Researcher: What is the target, and where does the antibody sit?

Modeller: It is a polymer-forming cytoskeletal protein from Spirochaetota, possibly a single domain. The site spans strands and loops, mixing acidic and polar side chains with some hydrophobic ones. All structures and changes in binding here come from calculation, not measurement.

Researcher: The target sequence is MKEEKMSITNLEQDVLFKGKLKFKDTILSVKGKIEGVVESQNGKVIVENEGSIEGMMKSEVFENHGLFKGDAEIYKDCTLFSGSKIDGKIKVKSIMVEKGAVLNGTCQMEK

The starting Fv is VH: QVQLQESGPGLVAPSQSLSITCTVSGFSLTRFGVNWVRQPPGKGLEWLGMINKTDETDYNSALKSRLSISKDNSKSQVFLKMNSLHTDDTARYYCARRSSRGSDYWGQGTTVTVSS VL: DIVLTQSPASLSASVGETVTITCRASGNINNQLAWYQQKQGKSPQLLVYYASTLADGVPSRFSGSGSGTQYSLKINSLQPDDFGSYYCQHYSYPLTFGGGTKLEIK

Computed backbone of the complex, before any changes:
């Protein structure tokens, strides 16, 4: 019997963050722009419709509704939503791609 | 402030077509998609389909042959068309903004009655 | 195709009570689950997204929980304004609603 409560860190639309952002087990929601490195142990990254990440990313779960450019490693589940784009290289264990999502680059499956 | 408003015909005869316009404000249809949902009297919510920010559409598989969703980004309008109406299509029809968070803003809905 | 099964279909409770509504998915939906409240004669309103995150303006007496295929909405200390219908939804492909739960005042 499991109950989970997940706190969320929001990076709002008017924010440009340049640097390295690390978190452990929570949700990062990106409406603005990140240029750099996003790293989590067991967290979830959500790029919102208006958001983007450019650089490198590691997370357990990734949900892309916006733009990701660069290299990503997703330890469990990756979902690419309709209207989203990935431009670069991703390593994933599991991927779901909605109609209308774009992956421009390479997808390497793990196990 | 985000708003959506549906405008439809009210009463429609069986076998005819239904056209509903969703007019939106406070956000751009180039950044967010729209879901269409209906609710028959006294019953639950039924997803009809959606149009995303890049114009791709998807539909409830049971209704797909009768549905068409389109939009005009410059007029901030989304259009639902349903052909070959039955009395079972009587419902309140909603449009709602599609976001990463589900349908976060809803119109007030418009009632469509399909009757002879 | 994902089927969402809500239970109970209807529920009577008194102001001040705590209630729990459940939503079971026929397959793993990865916390891509929302809860909506619909008051009589009104449009649905988003309460919870990502299974457990409250939408803006939603009182803290509402809470969502769960993962995988099992999800719950809990309403602590019911208020008169909480009565109405509640729906769960898988909001990514394939999109579907649960059958709803009608919460009535006792």
């Amino acid at each position: 019997m499991k109950e989970e409560k997940m706190s969320i860190t929001n990076l709002e639309q008017d924010v440009l963050f340049k640097g390295k952002l690390k978190f452990k087990d929570t949700i990062l929601s990106v409406k603005g722009k990140i240029e750099g490195v996003v790293e989590s142990q067991n967290g979830k990254v959500i790029v919102e419709n208006e958001g983007s990440i450019e650089g490198m990313m590691k997370s357990e779960v990734f949900e892309n509704h916006g733009l990701f450019k660069g290299d990503a490693e997703i330890y469990k589940d990756c979902t690419l939503f309709s209207g989203s784009k990935i431009d670069g290289k991703i390593k994933v264990k599991s991927i779901m791609v909605e109609k209308g999502a774009v992956l421009n680059g390479t997808c390497q499956m793990e196990k | 402030q985000v708003q959506l408003q549906e405008s439809g015909p009210g009463l429609v005869a069986p076998s005819q077509s239904l056209s509903i316009t969703c007019t939106v404000s406070g956000f751009s249809l180039t950044r967010f998609g729209v879901n269409w949902v209906r609710q028959p009297p006294g019953k639950g919510l039924e997803w009809l389909g959606m149009i995303n920010k890049t114009d791709e559409t998807d539909y409830n598989s049971a209704l797909k042959s009768r549905l068409s969703i389109s939009k005009d980004n410059s007029k901030s309008q989304v259009f639902l068309k349903m052909n070959s109406l039955h009395t079972d299509d009587t419902a309140r029809y909603y449009c709602a903004r599609r976001s990463s968070r589900g349908s976060d803003y809803w119109g007030q809905g418009t009632t469509v009655t399909v009757s002879s | 195709d994902i089927v969402l099964t809500q239970s109970p279909a209807s529920l009577s409770a008194s102001v001040g009570e705590t209630v729990t509504i459940t939503c079971r998915a026929s397959g793993n939906i990865n916390n891509q689950l929302a809860w909506y409240q619909q008051k009589q004669g009104k449009s649905p309103q988003l309460l919870v997204y990502y299974a457990s995150t409250l939408a803006d303006g939603v009182p803290s007496r509402f809470s969502g929980s769960g993962s995988g295929t099992q999800y719950s909405l809990k309403i602590n200390s019911l208020q008169p304004d909480d009565f109405g219908s509640y729906y769960c939804q898988h909001y990514s492909y394939p999109l579907t609603f649960g059958g709803g739960t009608k919460l009535e005042i006792k």

I number the heavy chain (HC) and light chain (LC) sequentially, and call the best design so far the parent. What does HC T54S + LC S92E do?

Modeller: HC T54 grazes target G83 and G100, while LC S92 rests against target F81. Predicted binding is far weaker. No reliable pose emerges. Glutamate may clash in charge with nearby target E98, but neither substitution is tested alone.

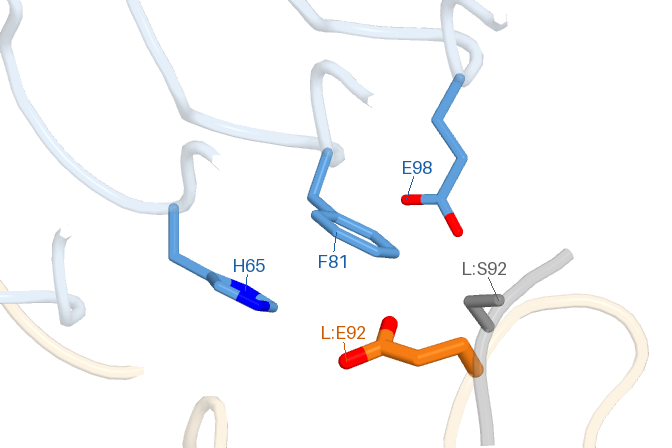
LC S92E near target H65, F81 and E98, with the old side chain gray, the new one orange and target residues blue. Here and below, any dashes link polar atoms that lie close in one sampled model; the text counts only contacts that most of the models share.

Researcher: What about LC S52N?

Modeller: This CDR-L2 serine skims target E4, K5 and M6. The substitution is predicted to be harmless, with no real gain. Asparagine still brushes E4 and M6, probably too lightly to matter, so the parent stays.

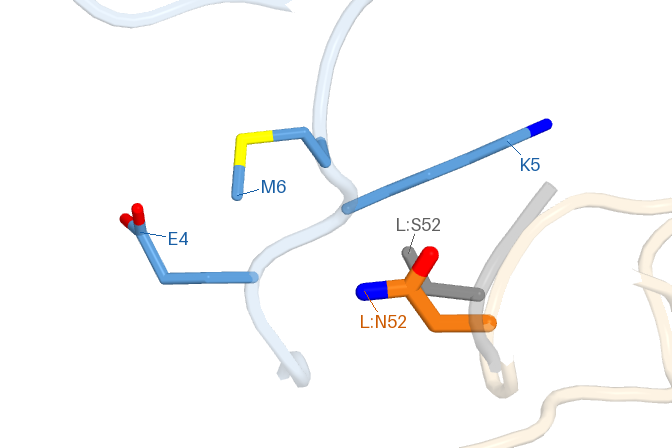
LC S52N beside target E4, K5 and M6.

Researcher: And HC K53R?

Modeller: This CDR-H2 lysine hydrogen-bonds to the backbone of target N49 and H65 and lies against G83. The calculation disfavors arginine. Its pose is uncertain, but the broad guanidinium group may not fit where lysine's compact tip meets the backbone.

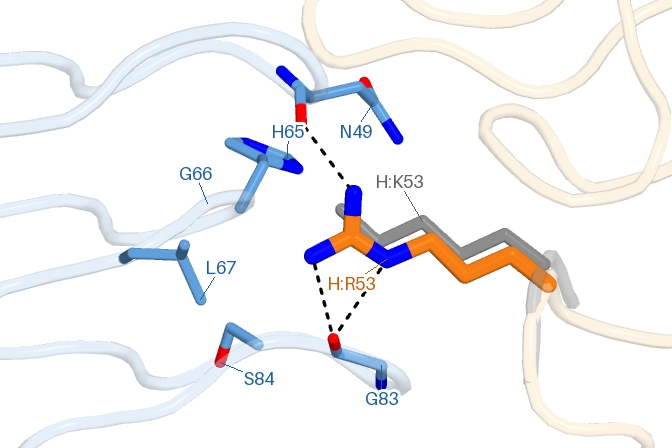
HC K53R among target N49, H65 and G83.

Researcher: How does HC S99L + LC S52N fare?

Modeller: HC S99, in CDR-H3, just reaches target N49, and LC S52 skims the target's N-terminal stretch. The predicted effect is strongly negative, with no dependable pose. Since LC S52N alone is neutral, leucine is the likely cause, perhaps by crowding the loop.

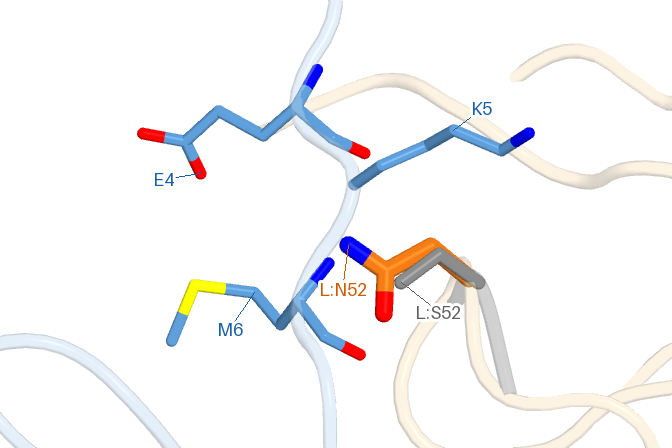
LC S52N, overlaid on the parent's pose, with target E4, K5 and M6.

Researcher: What happens with HC S100W?

Modeller: HC S100 hydrogen-bonds to target E48 and sits against H65. Tryptophan is predicted to weaken binding greatly. The complex cannot be placed with confidence; a large ring plausibly overfills a spot suited to a small hydroxyl.

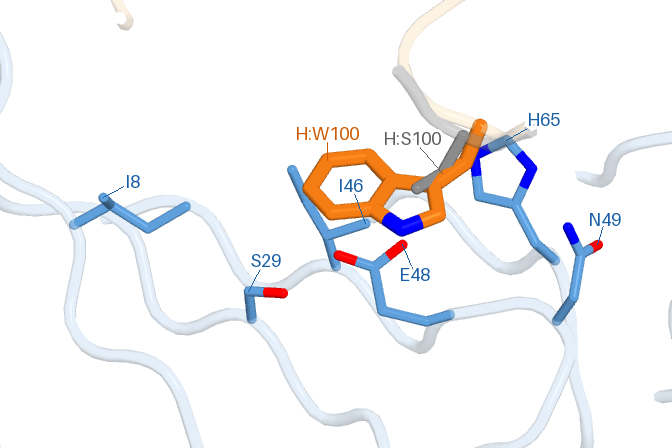
HC S100W, overlaid on the parent's pose, near target I46, E48 and H65.

Researcher: And HC R98Q + LC N30K?

Modeller: HC R98 forms a salt bridge with target E98, while LC N30 lightly meets target K44, E63 and D77. The pair is predicted to be harmful. There is no trustworthy pose. Glutamine lacks the charge for that bridge, though the lysine could also contribute.

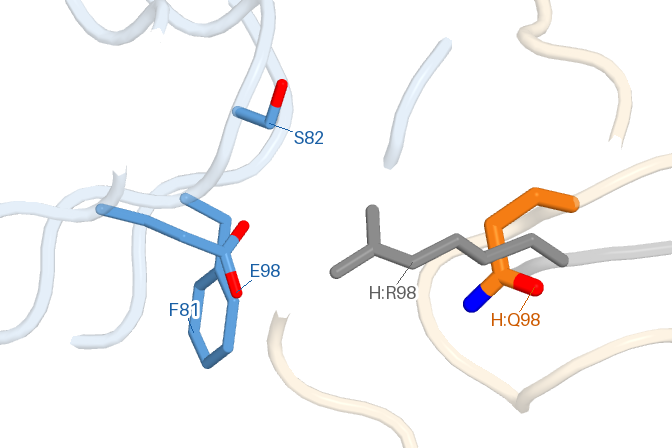
HC R98Q with target F81, S82 and E98.

Researcher: What does HC E56F do?

Modeller: This CDR-H2 glutamate lies against target G100. Predicted binding is stronger, making this the parent. Phenylalanine covers target K99 as well as G100, probably because a flat ring suits exposed glycine backbone and lysine's hydrocarbon stem. Elsewhere, HC D58 gains a salt bridge with K99, HC F32 reaches target E50, and HC N52 reaches target G83.

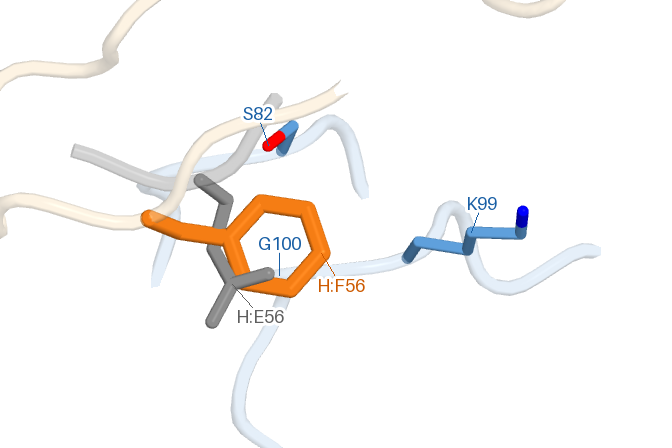
HC E56F beside target S82, K99 and G100.

Researcher: How about HC F56L + LC S92G?

Modeller: HC F56 covers target K99 and G100; LC S92 touches target F81 and now hydrogen-bonds to E98. The calculation strongly disfavors the pair and gives no firm pose. Losing either the ring or the hydroxyl could be responsible.

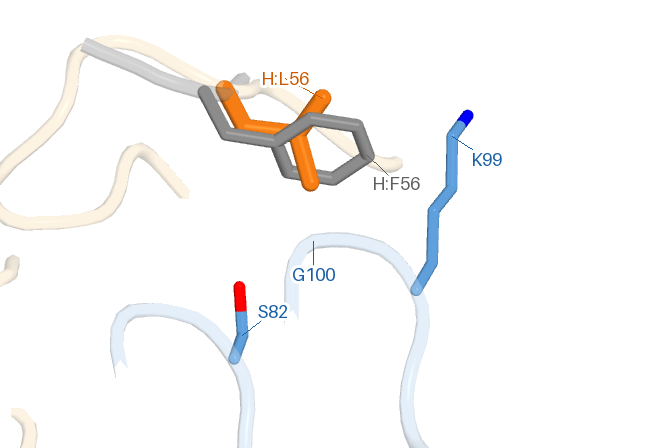
HC F56L near target S82, K99 and G100.

Researcher: And HC F32W?

Modeller: This CDR-H1 ring leans on target N49 and E50. Tryptophan is predicted to be very harmful. The pose is unreliable, so I can only infer that the larger ring does not fit against this loop.

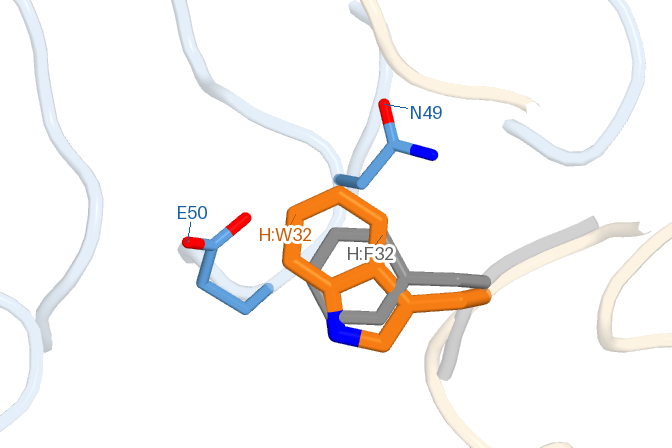
HC F32W with target N49 and E50.

Researcher: What about HC S99T?

Modeller: The serine has only glancing contact with target N49. Predicted binding is much weaker, and the placement is uncertain. That contact does not explain the loss. Together with the leucine result, it suggests CDR-H3 has little room for bulk here.

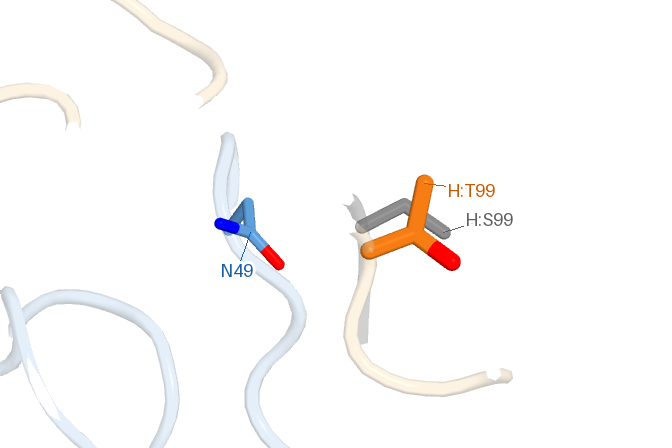
HC S99T beside target N49.

Researcher: How does HC N52F fare?

Modeller: This CDR-H2 asparagine hydrogen-bonds to target S82 and contacts G83. The predicted effect is heavily negative. No convincing pose results; phenylalanine cannot make that bond and may crowd the turn.

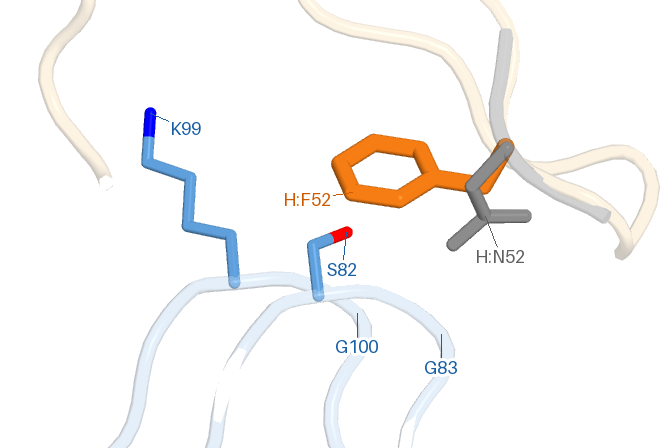
HC N52F, overlaid on the parent's pose, near target S82 and G83.

Researcher: And LC N30R?

Modeller: In this parent, the CDR-L1 asparagine only brushes target E63. Arginine is predicted to be helpful and is carried forward. It reaches target D77, where a long, positive side chain plausibly suits the acidic surface. The earlier lysine came paired with HC R98Q, so it is no clean comparison. The gain comes despite HC R101 losing its salt bridge to target E48, HC S100 loosening against E48, and HC R31 losing a hydrogen bond to target E50's backbone.

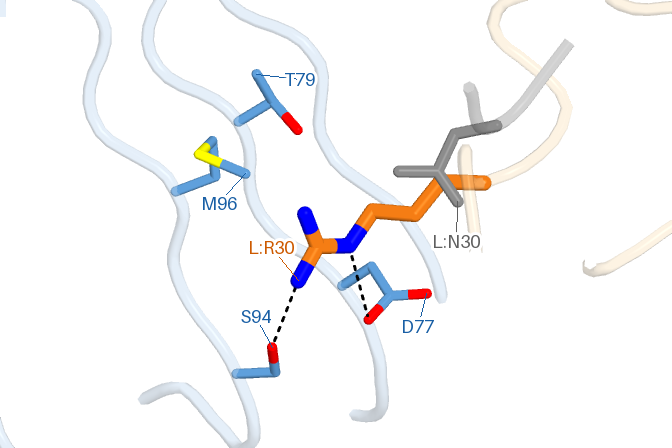
LC N30R with target D77, T79 and M96.

Researcher: What does LC Y93L do?

Modeller: This CDR-L3 tyrosine contacts target E98 and K99, hydrogen-bonding to K99 and, through its own backbone, to E98. Predicted binding is about unchanged, so the parent stays. Leucine keeps the E98 interactions but loses K99. HC R101 regains its bridge to target E48, while HC N52 loosens against target S82, so the changes may cancel.

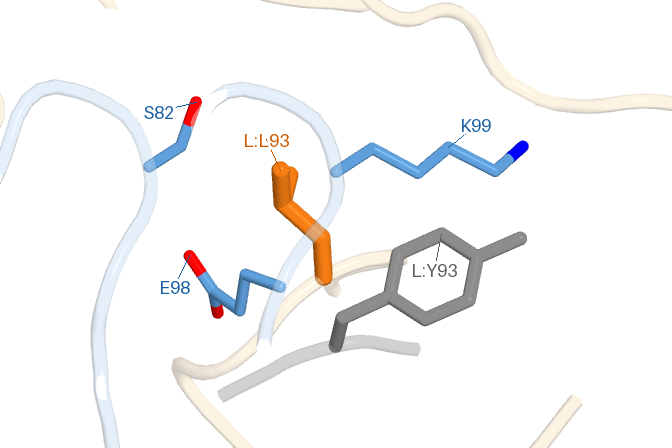
LC Y93L near target S82, E98 and K99.

Researcher: What about HC R31F + LC Q32F?

Modeller: HC R31 rests on target E50, and LC Q32 hydrogen-bonds to target E63 and T79. The calculation favors the pair, which becomes the parent. HC F31 stays on E50, while LC F32 spreads across E63, T79 and F81. LC R30 trades its D77 contact for a hydrogen bond to T79. Broader packing may outweigh the lost polar bonds, but neither ring can be credited alone.

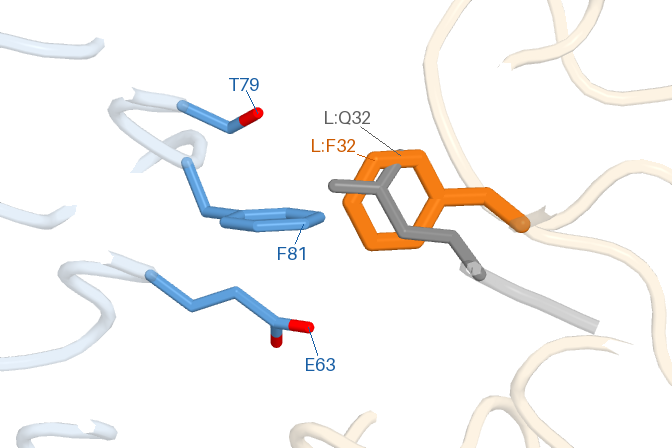
LC Q32F beside target E63, T79 and F81.

Researcher: And LC Y49W?

Modeller: This framework tyrosine grazes target I8. The predicted effect is neutral, and the parent is retained. Tryptophan contacts target I8 and I46, and LC R30 bridges to target D77, while HC T54 slips off target G83. The added contacts bring no clear benefit.

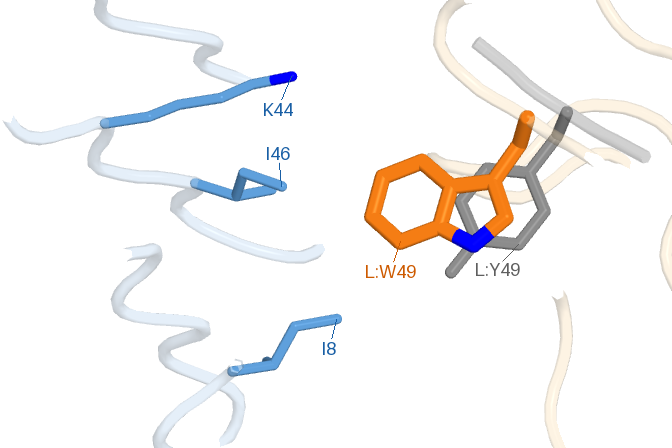
LC Y49W with target I8, K44 and I46.

Researcher: How does LC Y93L fare on this parent?

Modeller: The tyrosine still contacts target E98 and K99 and keeps its backbone bond to E98, but no longer hydrogen-bonds to K99. Here leucine is predicted to strengthen binding and is kept. It preserves the E98 interactions, while HC T54 loses contact with target G83. Tyrosine may now have less to offer, though the contacts do not explain the gain. The same substitution can evidently depend on its background.

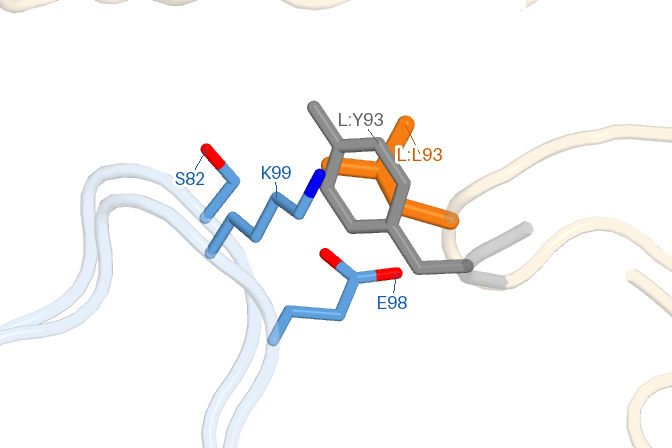
LC Y93L beside target S82, E98 and K99.

Researcher: What happens with HC S100K?

Modeller: The serine still hydrogen-bonds to target E48 and touches H65. The calculation sharply disfavors lysine. Yet it contacts both and forms a salt bridge with E48, and new hydrogen bonds appear elsewhere. Those contacts do not account for the loss; as with tryptophan, size may be the problem.

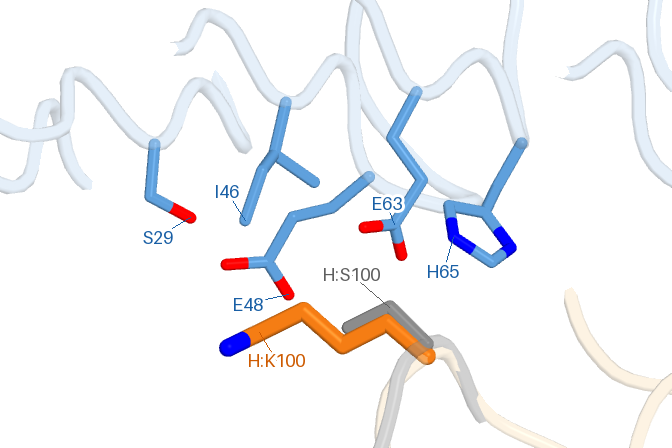
HC S100K among target E48, E63 and H65.

Researcher: And HC K53H + HC R98L?

Modeller: HC K53 bonds to the backbone of target N49 and H65 and touches G83; HC R98 bridges to target E98. Predicted binding is weaker. Histidine touches N49 and G83 without those bonds, leucine merely grazes N49, and HC F32 loses its hold on N49 and E50. Either lost polar anchor could matter.

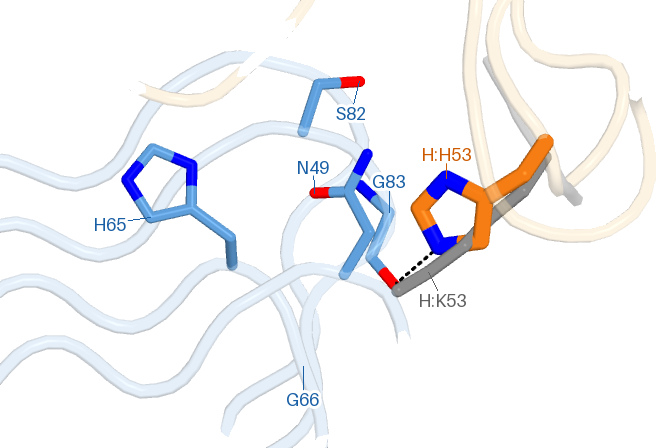
HC K53H near target N49, H65 and G83.

Researcher: Which design is best overall?

Modeller: The one carrying HC R31F + HC E56F + LC N30R + LC Q32F + LC Y93L. Its predicted binding is far stronger than the start's, with a confidently modelled interface.

Its sequence is VH: QVQLQESGPGLVAPSQSLSITCTVSGFSLTFFGVNWVRQPPGKGLEWLGMINKTDFTDYNSALKSRLSISKDNSKSQVFLKMNSLHTDDTARYYCARRSSRGSDYWGQGTTVTVSS VL: DIVLTQSPASLSASVGETVTITCRASGNIRNFLAWYQQKQGKSPQLLVYYASTLADGVPSRFSGSGSGTQYSLKINSLQPDDFGSYYCQHYSLPLTFGGGTKLEIK

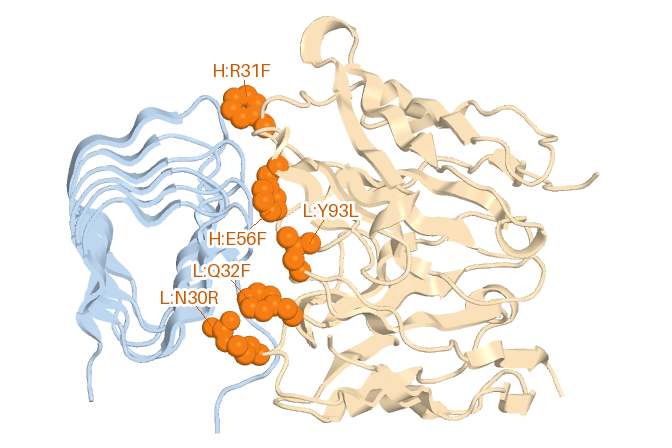
The final complex, with the target pale blue, the binder pale orange and side chains changed from the start as orange spheres.

Researcher: What does this target want from a binder?

Modeller: The predictions favor a polar core bordered by aromatic rings. The core keeps HC N52 for target S82, HC K53 for the N49 and H65 backbone, and a small hydroxyl at HC S100 for E48. Charges pair HC R98 with target E98, HC D58 with K99, and LC R30 with D77, although HC R98 is replaced only in pairs and HC D58 never.

Phenylalanine suits HC 56 over target K99 and G100, and HC 32 against N49 and E50. It is also favored jointly at HC 31 by E50 and LC 32 over E63, T79 and F81. Leucine serves at LC 93 in this background, with its backbone bonded to target E98.

The calculations argue against enlarging HC F32, N52, K53, S99 or S100, even to gain a salt bridge, and less directly against replacing LC S92. The substitutions tried at peripheral LC 49 and LC 52 offer no predicted advantage.